The target is a ProQ/FINO family protein from Escherichia coli.

Target sequence: MSTSLKHKQMMEEVIVFLCSRFPKAFSQERSGIRPLKKDILEDIIHELGHDGFRYPVRRALIYYQTRQHYLLKIIRGKWRRDLYGNRIALITQCEKDYAQKKLDNIIASKRLKNNQKHPPQSS

Starting binder sequence: MVEKALLEAFKKYKIDDPEFKAKLVEYVNAYLEKNKDRKISKKELRLVMAMLIDGLEYEMEKKKKKQ

This is the structural model for those sequences.
Amino acid sequence: MSTSLKHKQMMEEVIVFLCSRFPKAFSQERSGIRPLKKDILEDIIHELGHDGFRYPVRRALIYYQTRQHYLLKIIRGKWRRDLYGNRIALITQCEKDYAQKKLDNIIASKRLKNNQKHPPQSS
Amino acid sequence: MVEKALLEAFKKYKIDDPEFKAKLVEYVNAYLEKNKDRKISKKELRLVMAMLIDGLEYEMEKKKKKQ
């Protein structure tokens, strides 16, 4: 199994774990996704109690925070929340602009890949 | 059982290096101590071990590059 595929499977399992352990911060459901505190990795490592979790958790957080539905919550949202759901910081316009740029790139990339696999049909 | 789960992980991930084994045991025990006040399922323990193995592999690879 390639390193990339192994890490993808791990990221998905870690996300399920984070949703279970910190349900006020993480959700598998689109409606429950909330913008996260910028340094939330440090809070997670503190709660888990060991720095050995840093790399796999960091990788999972990057995956979680770069998905389309998370980016939409940044663009449309107001507050970043900690592990316990408390509002701790406003989302800046600069951060929303950056999230919009990343979202645009995701949408463009999806359309390019779809055109390569399935030629567009008029209907 | 922690000991049984550790032995299963050593076998599954083909972990033979004594230093790696010792660090994994240390990291798992630290996690269990931190979470001694709640029940930890077999499923959670297996994932915790997988995460710590992945982190240790990264840590040990960094060591080799510095050599």
């Amino acid at each position: 199994m390639s390193t990339s595929l192994k890490h993808k499977q791990m990221m998905e399992e870690v996300i399920v774990f984070l949703c279970s352990r910190f349900p006020k911060a993480f959700s598998q459901e689109r409606s429950g996704i909330r913008p996260l505190k910028k340094d939330i990795l440090e809070d997670i490592i503190h709660e888990l109690g060991h720095d050995g979790f840093r790399y796999p958790v960091r990788r999972a957080l990057i995956y979680y925070q770069t998905r389309q539905h998370y980016l939409l919550k940044i663009i449309r949202g107001k507050w970043r929340r900690d592990l316990y759901g408390n509002r701790i910081a406003l989302i800046t316009q600069c951060e929303k602009d950056y999230a919009q740029k990343k979202l645009d790139n995701i949408i463009a990339s999806k359309r390019l890949k779809n055109n390569q696999k399935h030629p567009p049909q008029s209907s | 059982m922690v000991e049984k789960a550790l032995l299963e992980a050593f076998k599954k991930y083909k972990i033979d290096d004594p230093e790696f084994k010792a660090k994994l045991v240390e990291y798992v025990n630290a996690y269990l101590e931190k979470n001694k006040d709640r029940k930890i399922s077999k499923k959670e323990l297996r994932l915790v071990m997988a995460m710590l193995i992945d982190g240790l592999e990264y840590e040990m690879e960094k060591k080799k590059k510095k050599q």

All structures and effects on binding described here are computed predictions, not measurements.

## Design 1: V48A, L52V, Y58I

Together, V48A, L52V and Y58I are predicted to weaken binding relative to the starting binder, our template. All three shrink side chains on the binder's third helix. Ala48 only grazes the target's Phe53, where valine packed against it, and Val52 keeps Phe53 but loses the neighbouring Gly52. Ile58 still meets the target's Tyr55. Looser packing around Phe53 is a plausible cause, though the mutations cannot be separated.

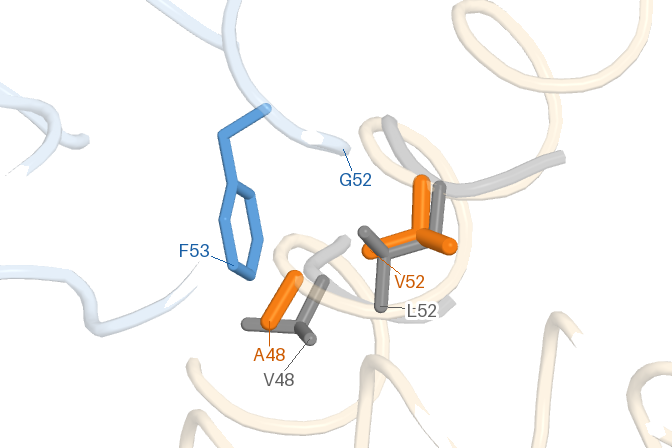
L52V and V48A beside the target's Gly52 and Phe53, with old side chains in gray, new ones in orange and target residues in blue. Dashes in these pictures mark polar contacts in a single prediction; the text goes by what most predictions agree on, which may be fewer bonds.

## Design 2: Y58E

Think of Y58E as a neutral mutation for predicted binding. Glutamate lies against the target's Tyr55 as the tyrosine did, so this third-helix position apparently does not need an aromatic ring. The template keeps Tyr58.

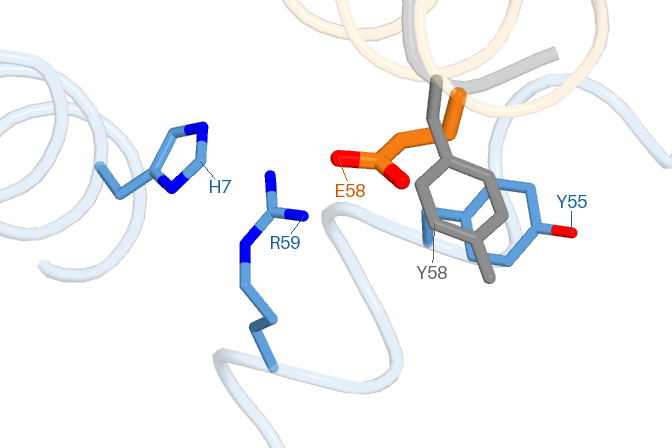
Y58E with the target's His7, Tyr55 and Arg59.

## Design 3: R38A, E44A, A50L

The R38A, E44A and A50L mutations compromise predicted affinity for the target. The alanines give up the packing of the binder's Arg38 on the target's Arg21, and of Glu44 on the target's Phe17. Leu50 gains a firmer contact with the target's Met10, but the salt bridge from the binder's Glu57 to the target's Lys6 disappears. The losses seem to outweigh the gain, and the template stands.

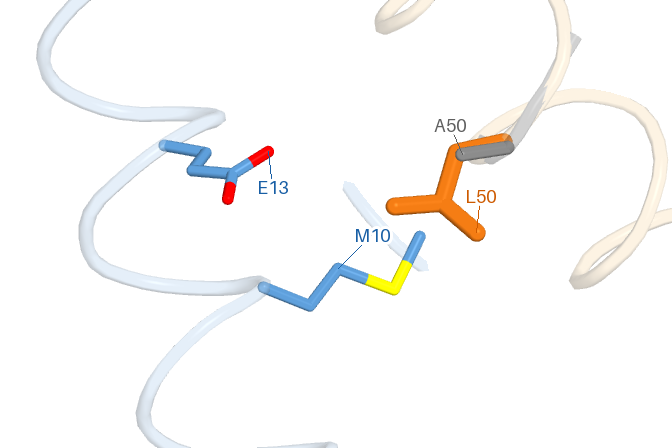
A50L with the target's Met10 and Glu13.

## Design 4: Y31Q

The predicted effect of Y31Q on target engagement is a large reduction. Tyr31, on the binder's second helix, packs against the target's Leu48 and Phe53, whereas glutamine merely brushes Leu48. The binder settles differently, with its Tyr27 reaching Phe53 and its Asn35 and Arg38 both letting go of the target's Arg21. Since one mutation does all this, the ring at 31 looks like an anchor, and the template retains it.

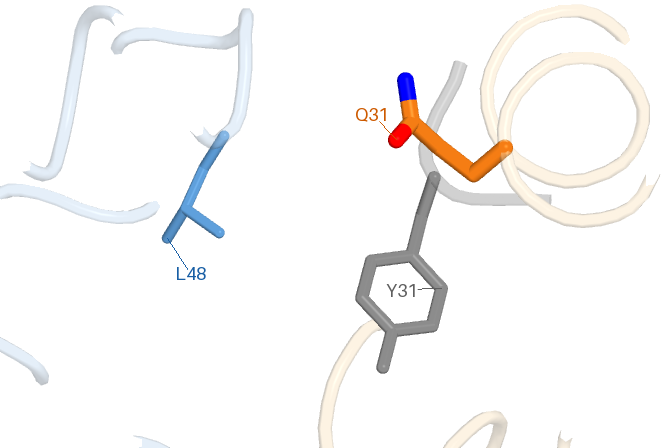
Y31Q near the target's Leu48, with the old binder laid onto the new pose.

## Design 5: R38Y

When R38Y is introduced into the template, predicted binding is essentially unchanged. Arg38, in the loop before the binder's third helix, rests against the target's Arg21 despite their like charges. Tyrosine keeps the packing, removes the charge and adds a hydrogen bond, while the binder's Glu57 loses its salt bridge. The tidier local chemistry brings no net benefit, so Arg38 stays.

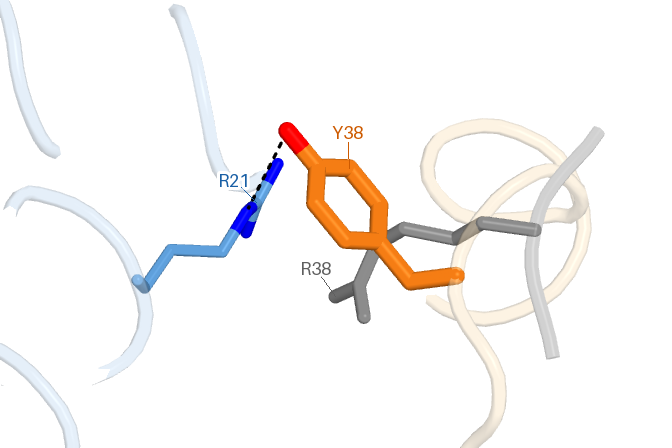
R38Y beside the target's Arg21.

## Design 6: D16E, F20Q, K62Q

The binder with D16E, F20Q and K62Q is predicted to match the template. These positions lie in a loop, the second helix and the third helix, respectively, and none makes a lasting target contact before or after mutation. That probably explains the tolerance, and none is carried forward.

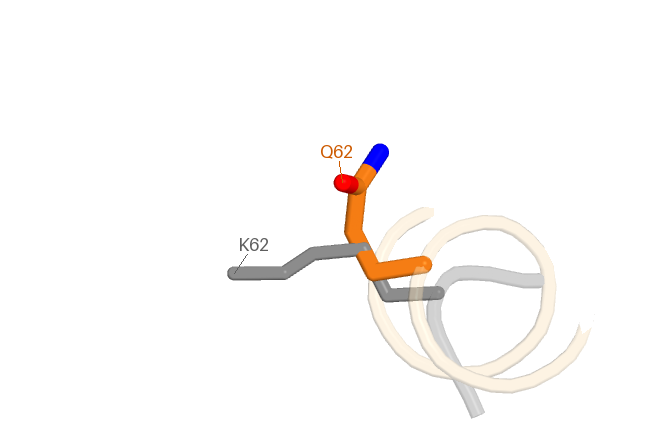
K62Q, with no target residue near enough to draw.

## Design 7: N35D, L52M, D54S

Combining N35D, L52M and D54S weakens predicted binding. Aspartate at 35 might seem a natural partner for the target's Arg21, yet it hardly reaches it, and the asparagine's hydrogen bond is lost. Met52 keeps the target's Phe53 but not Gly52. Ser54 touches the target's Met10, giving up the aspartate's hydrogen bond to His7 and salt bridge to Arg59. Any of these losses could contribute, and the template is kept.

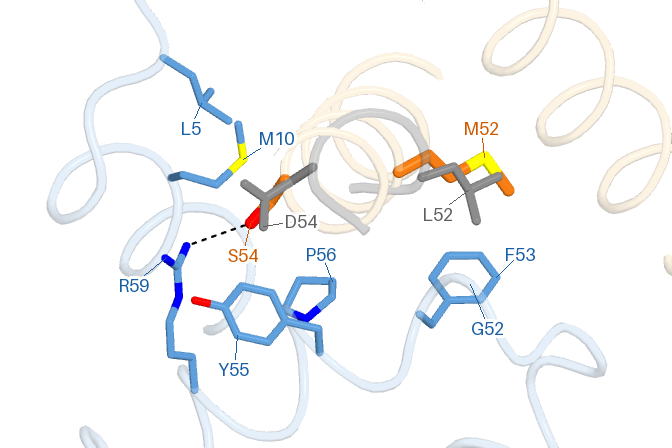
D54S and L52M among the target's Met10, Gly52, Phe53, Pro56 and Arg59.

## Design 8: A30L, M51K, Y58Q

Think of A30L, M51K and Y58Q as a severe downgrade to predicted binding. The complex has no reliable pose, so we can reason only from the template, which stays. There the binder's Met51 sits against the target's Val14, Phe17, Phe53 and Pro56, a hydrophobic patch where a lysine's charge would be costly to bury. That makes M51K my main suspect, though a larger residue at 30, beside the target's His50, may also matter.

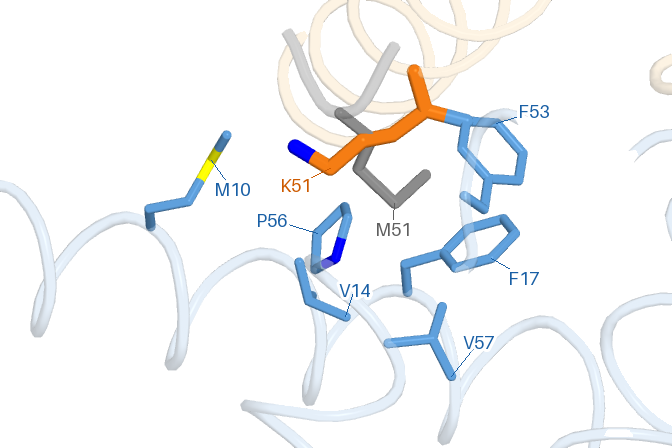
M51K with the target's Val14, Phe17, Phe53 and Pro56.

## Design 9: Y27Q, A30L, V48Y

The Y27Q, A30L and V48Y mutations badly compromise predicted affinity, leaving no trustworthy pose to inspect. In the template, Tyr27 lies against the target's His50, Ala30 just reaches that histidine, and Val48 packs on the target's Phe53. Losing the ring at 27 could hurt, as could crowding at 30 or 48. All three are dropped.

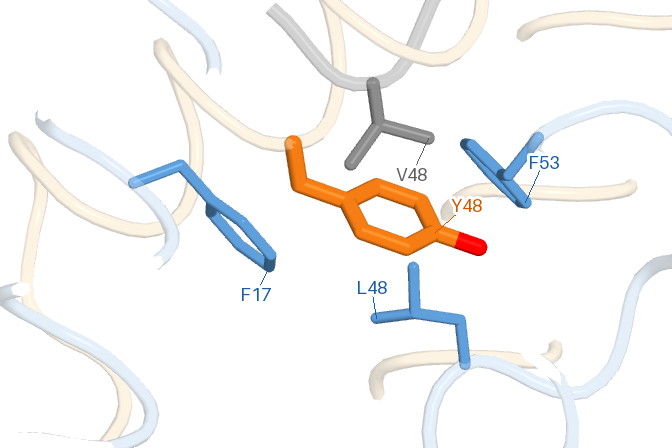
V48Y with the target's Phe17, Leu48 and Phe53.

## Design 10: L52E

With L52E, predicted target engagement is reduced relative to the template. Glutamate still touches the target's Phe53 but loses Gly52, as valine and methionine did here, and it brings a charge up to a nonpolar surface. Leucine's shape seems to suit the space over both target residues, and it stays.

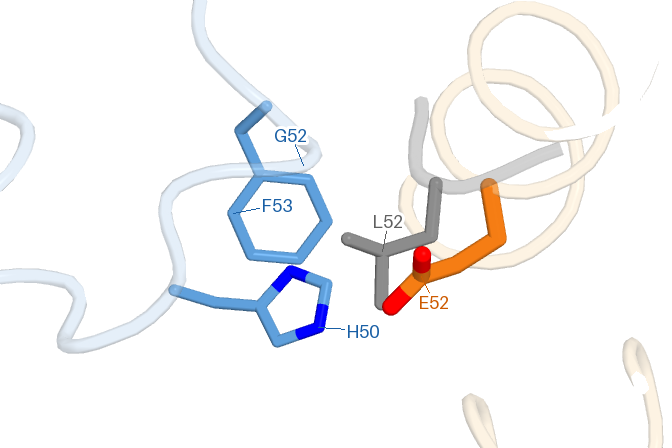
L52E near the target's His50, Gly52 and Phe53.

## Design 11: Y27Q, Y31S, A50Y

When Y27Q, Y31S and A50Y are introduced, predicted binding is greatly weakened, and the binder cannot be placed with confidence. The second helix loses the rings that met the target's His50, Leu48 and Phe53, while a bulky tyrosine arrives near the target's Met10. Given design 4, losing Tyr31 could be explanation enough. The template is unchanged.

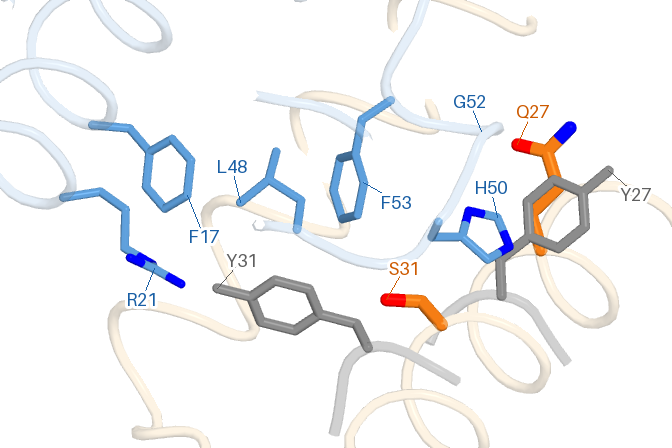
Y31S and Y27Q with the target's Phe17, Leu48, His50 and Phe53.

## Design 12: K21R, K43R, Y58H

The binder carrying K21R, K43R and Y58H is expected to bind about as well as the template. The arginines preserve the charge at binder positions with no persistent target contact, and His58 takes over the packing on the target's Tyr55. Position 58 again looks permissive, but nothing is adopted.

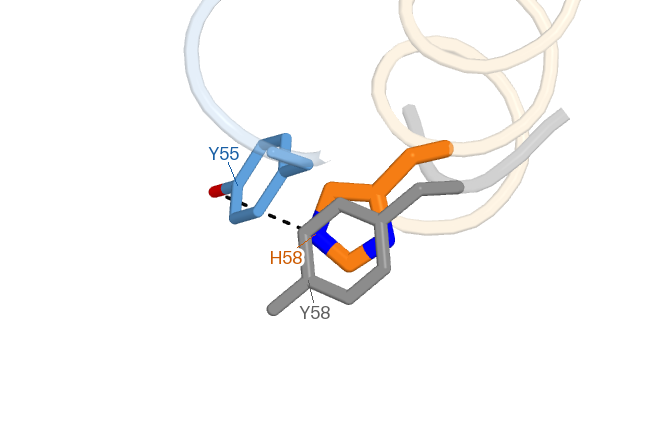
Y58H beside the target's Tyr55.

## Design 13: N35Q, M51D, D54E

As a set, N35Q, M51D and D54E are predicted to weaken binding. Gln35 keeps the hydrogen bond to the target's Arg21 and adds another to the backbone of Glu47. Glu54 retains the salt bridge to the target's Arg59, losing His7 but packing on Met10, Tyr55 and Pro56. Asp51, however, loses Pro56 and places a carboxylate against the target's Val14, Phe17 and Phe53. Stripping water from that charge probably costs more than the new contacts repay, and the template remains.

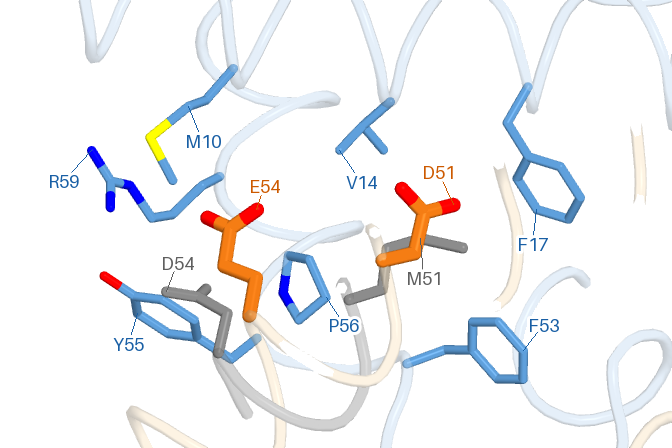
M51D and D54E with the target's Val14, Phe17, Phe53, Pro56 and Arg59.

## Design 14: Y31F, V48A, A50M

Think of Y31F, V48A and A50M as an upgrade to predicted binding. Phe31 keeps the packing on the target's Leu48 and Phe53, suggesting that the ring matters and the hydroxyl is dispensable. Ala48 packs on Phe53 this time, so its effect may depend on its neighbours. Met50 extends across the target's Met10 and Glu13, where alanine barely reached Met10. The binder's Glu57 loses its salt bridge without preventing the gain. Credit cannot be divided, and all three mutations enter the new template.

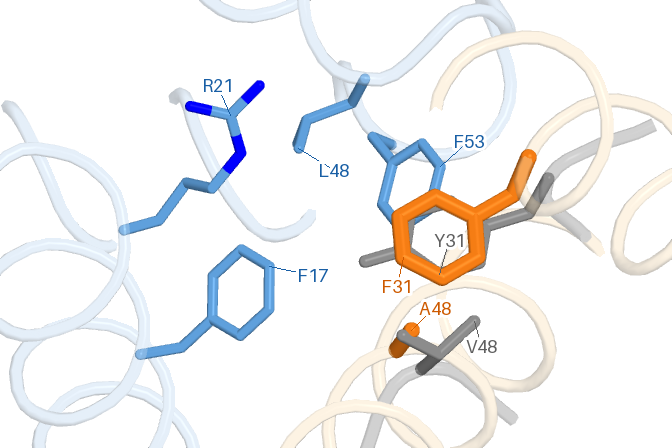
Y31F and V48A with the target's Phe17, Arg21, Leu48 and Phe53.

## Design 15: K34N, L52I, D54L

The K34N, L52I and D54L mutations sharply compromise predicted affinity. In the template, Lys34 lies along the target's Glu47, Leu48 and Gly49, but the shorter asparagine holds only Gly49, with a hydrogen bond to its backbone. Ile52 loses the target's Gly52, like every other replacement for this leucine. Leu54 packs on the target's His7, Met10 and Pro56 but cannot form the salt bridge to Arg59. The damage may be cumulative, and design 14 remains the template.

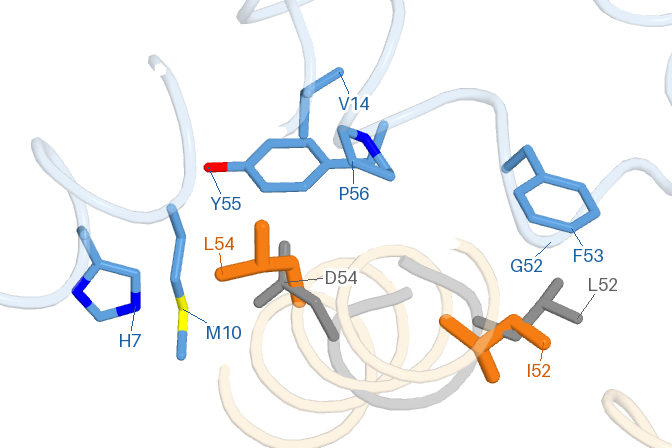
D54L and L52I with the target's His7, Met10, Gly52, Phe53 and Pro56.

## Design 16: M51I

The predicted effect of M51I on target engagement is an improvement. Isoleucine meets the same target residues as methionine, namely Val14, Phe17, Phe53 and Pro56, so its partners alone do not explain the gain. A stiffer, branched side chain may fit this patch more snugly. Meanwhile, the binder's Ala48 reaches Phe17, and its Asn35 gains a hydrogen bond to the backbone of the target's Glu47. M51I joins the template.

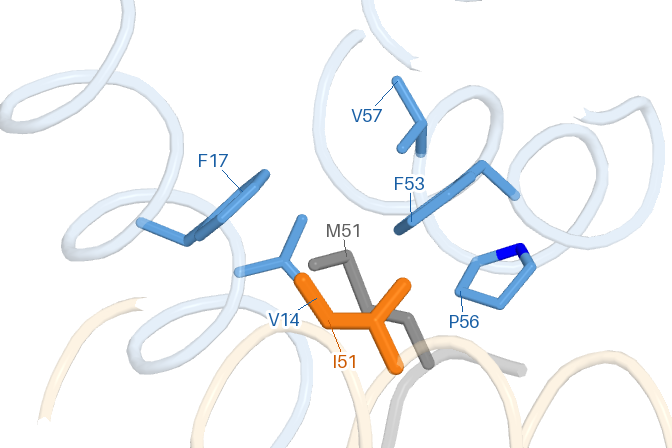
M51I among the target's Val14, Phe17, Phe53 and Pro56.

## Design 17: K34R, N35Q, E44M

When K34R, N35Q and E44M are introduced into the template, predicted binding improves. Arg34 keeps the lysine's packing, and its guanidinium group adds a salt bridge to the target's Glu47 and hydrogen bonds to the side chain and backbone of His46. Gln35 preserves the asparagine's hydrogen bonds. Met44 trades a hydrogen bond to the target's Ser20 for packing across Phe17, Ser20 and Arg21. Positions 34 and 44 look the likelier contributors, though neither is tested alone. All three mutations are carried forward.

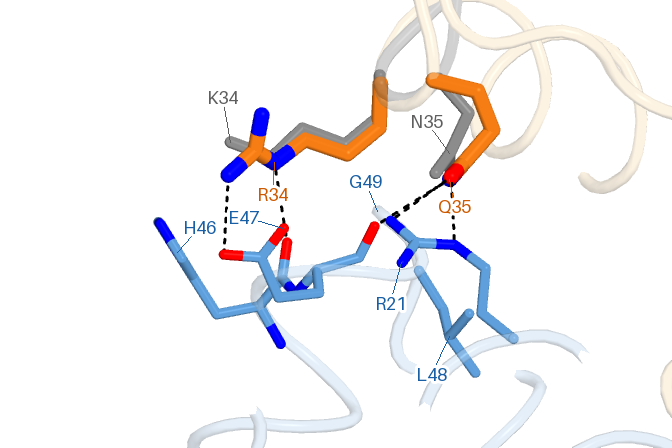
K34R and N35Q with the target's Arg21, His46, Glu47, Leu48 and Gly49.

## Design 18: K65A

The binder with K65A is predicted to perform on a par with the template. Position 65 lies near the end of the third helix, where neither lysine nor alanine holds a contact with the target. Lys65 is retained.

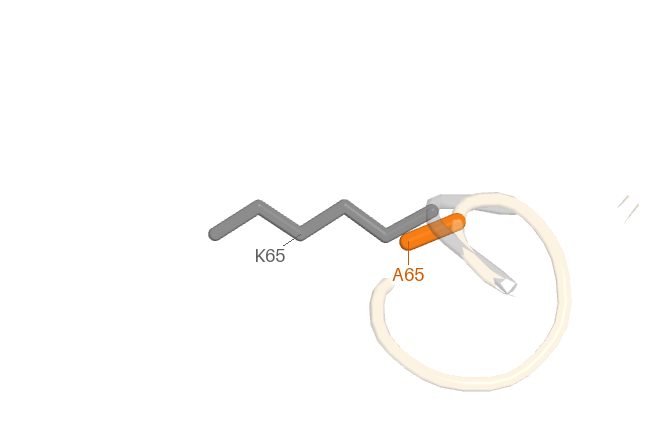
K65A, with no target residue close enough to show.

## Design 19: D16K

D16K has no appreciable effect on predicted binding. It reverses a charge in a binder loop, but neither side chain steadily engages the target, which presumably explains the indifference. The template keeps Asp16.

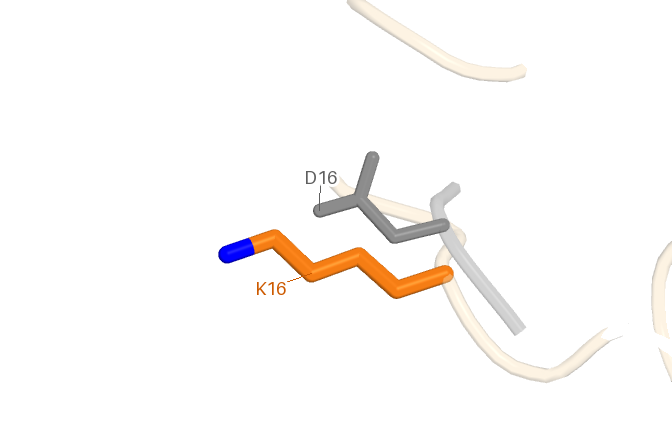
D16K, with no target residue within drawing range.

## What the target wants

The best binder is design 17, which carries Y31F, K34R, N35Q, E44M, V48A, A50M and M51I. Its modelled interface is confident, and it is predicted to bind far better than the starting binder.

Final binder sequence: MVEKALLEAFKKYKIDDPEFKAKLVEYVNAFLERQKDRKISKKMLRLAMMILIDGLEYEMEKKKKKQ

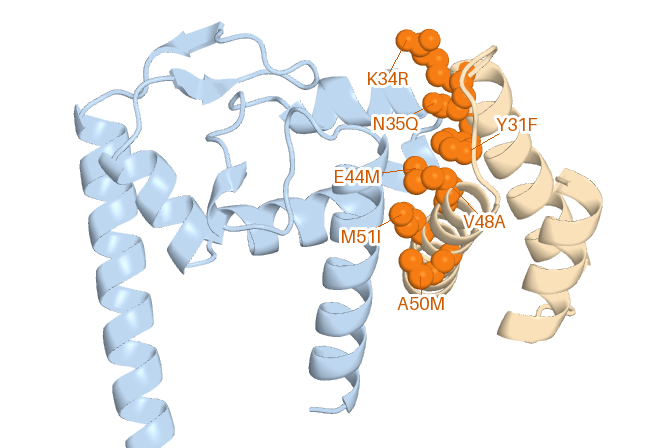
The final complex, with the target in pale blue, the binder in pale orange and side chains that differ from the start as orange spheres.

Above all, the predictions favor nonpolar packing on the target's Val14, Phe17, Leu48, Gly52, Phe53 and Pro56. On the binder, that means an aromatic ring at 31, isoleucine at 51 and leucine at 52, with a small residue at 48 and Leu47 against the target's Phe17. Methionines at 44 and 50 extend the packing toward the target's Arg21 and Met10, although each arrives alongside other mutations.

Around this core, the predictions favor long polar side chains: arginine at 34 for the target's His46 and Glu47, and an amide at 35 for its Arg21 and the Glu47 backbone. The binder's Tyr27, Ala30 and Asp54 are sensible to keep, though they are only ever replaced in combinations. Position 38 accepts arginine or tyrosine, 58 tolerates glutamate or histidine, and the positions tried away from the interface make little difference.

The changes to avoid, by these predictions, are a polar replacement for the ring at 31, a charge at 51 or 52 and, less certainly, a bulky residue at 30 or 48. Extra contacts at the rim do not appear to make up for a mismatch in the hydrophobic core.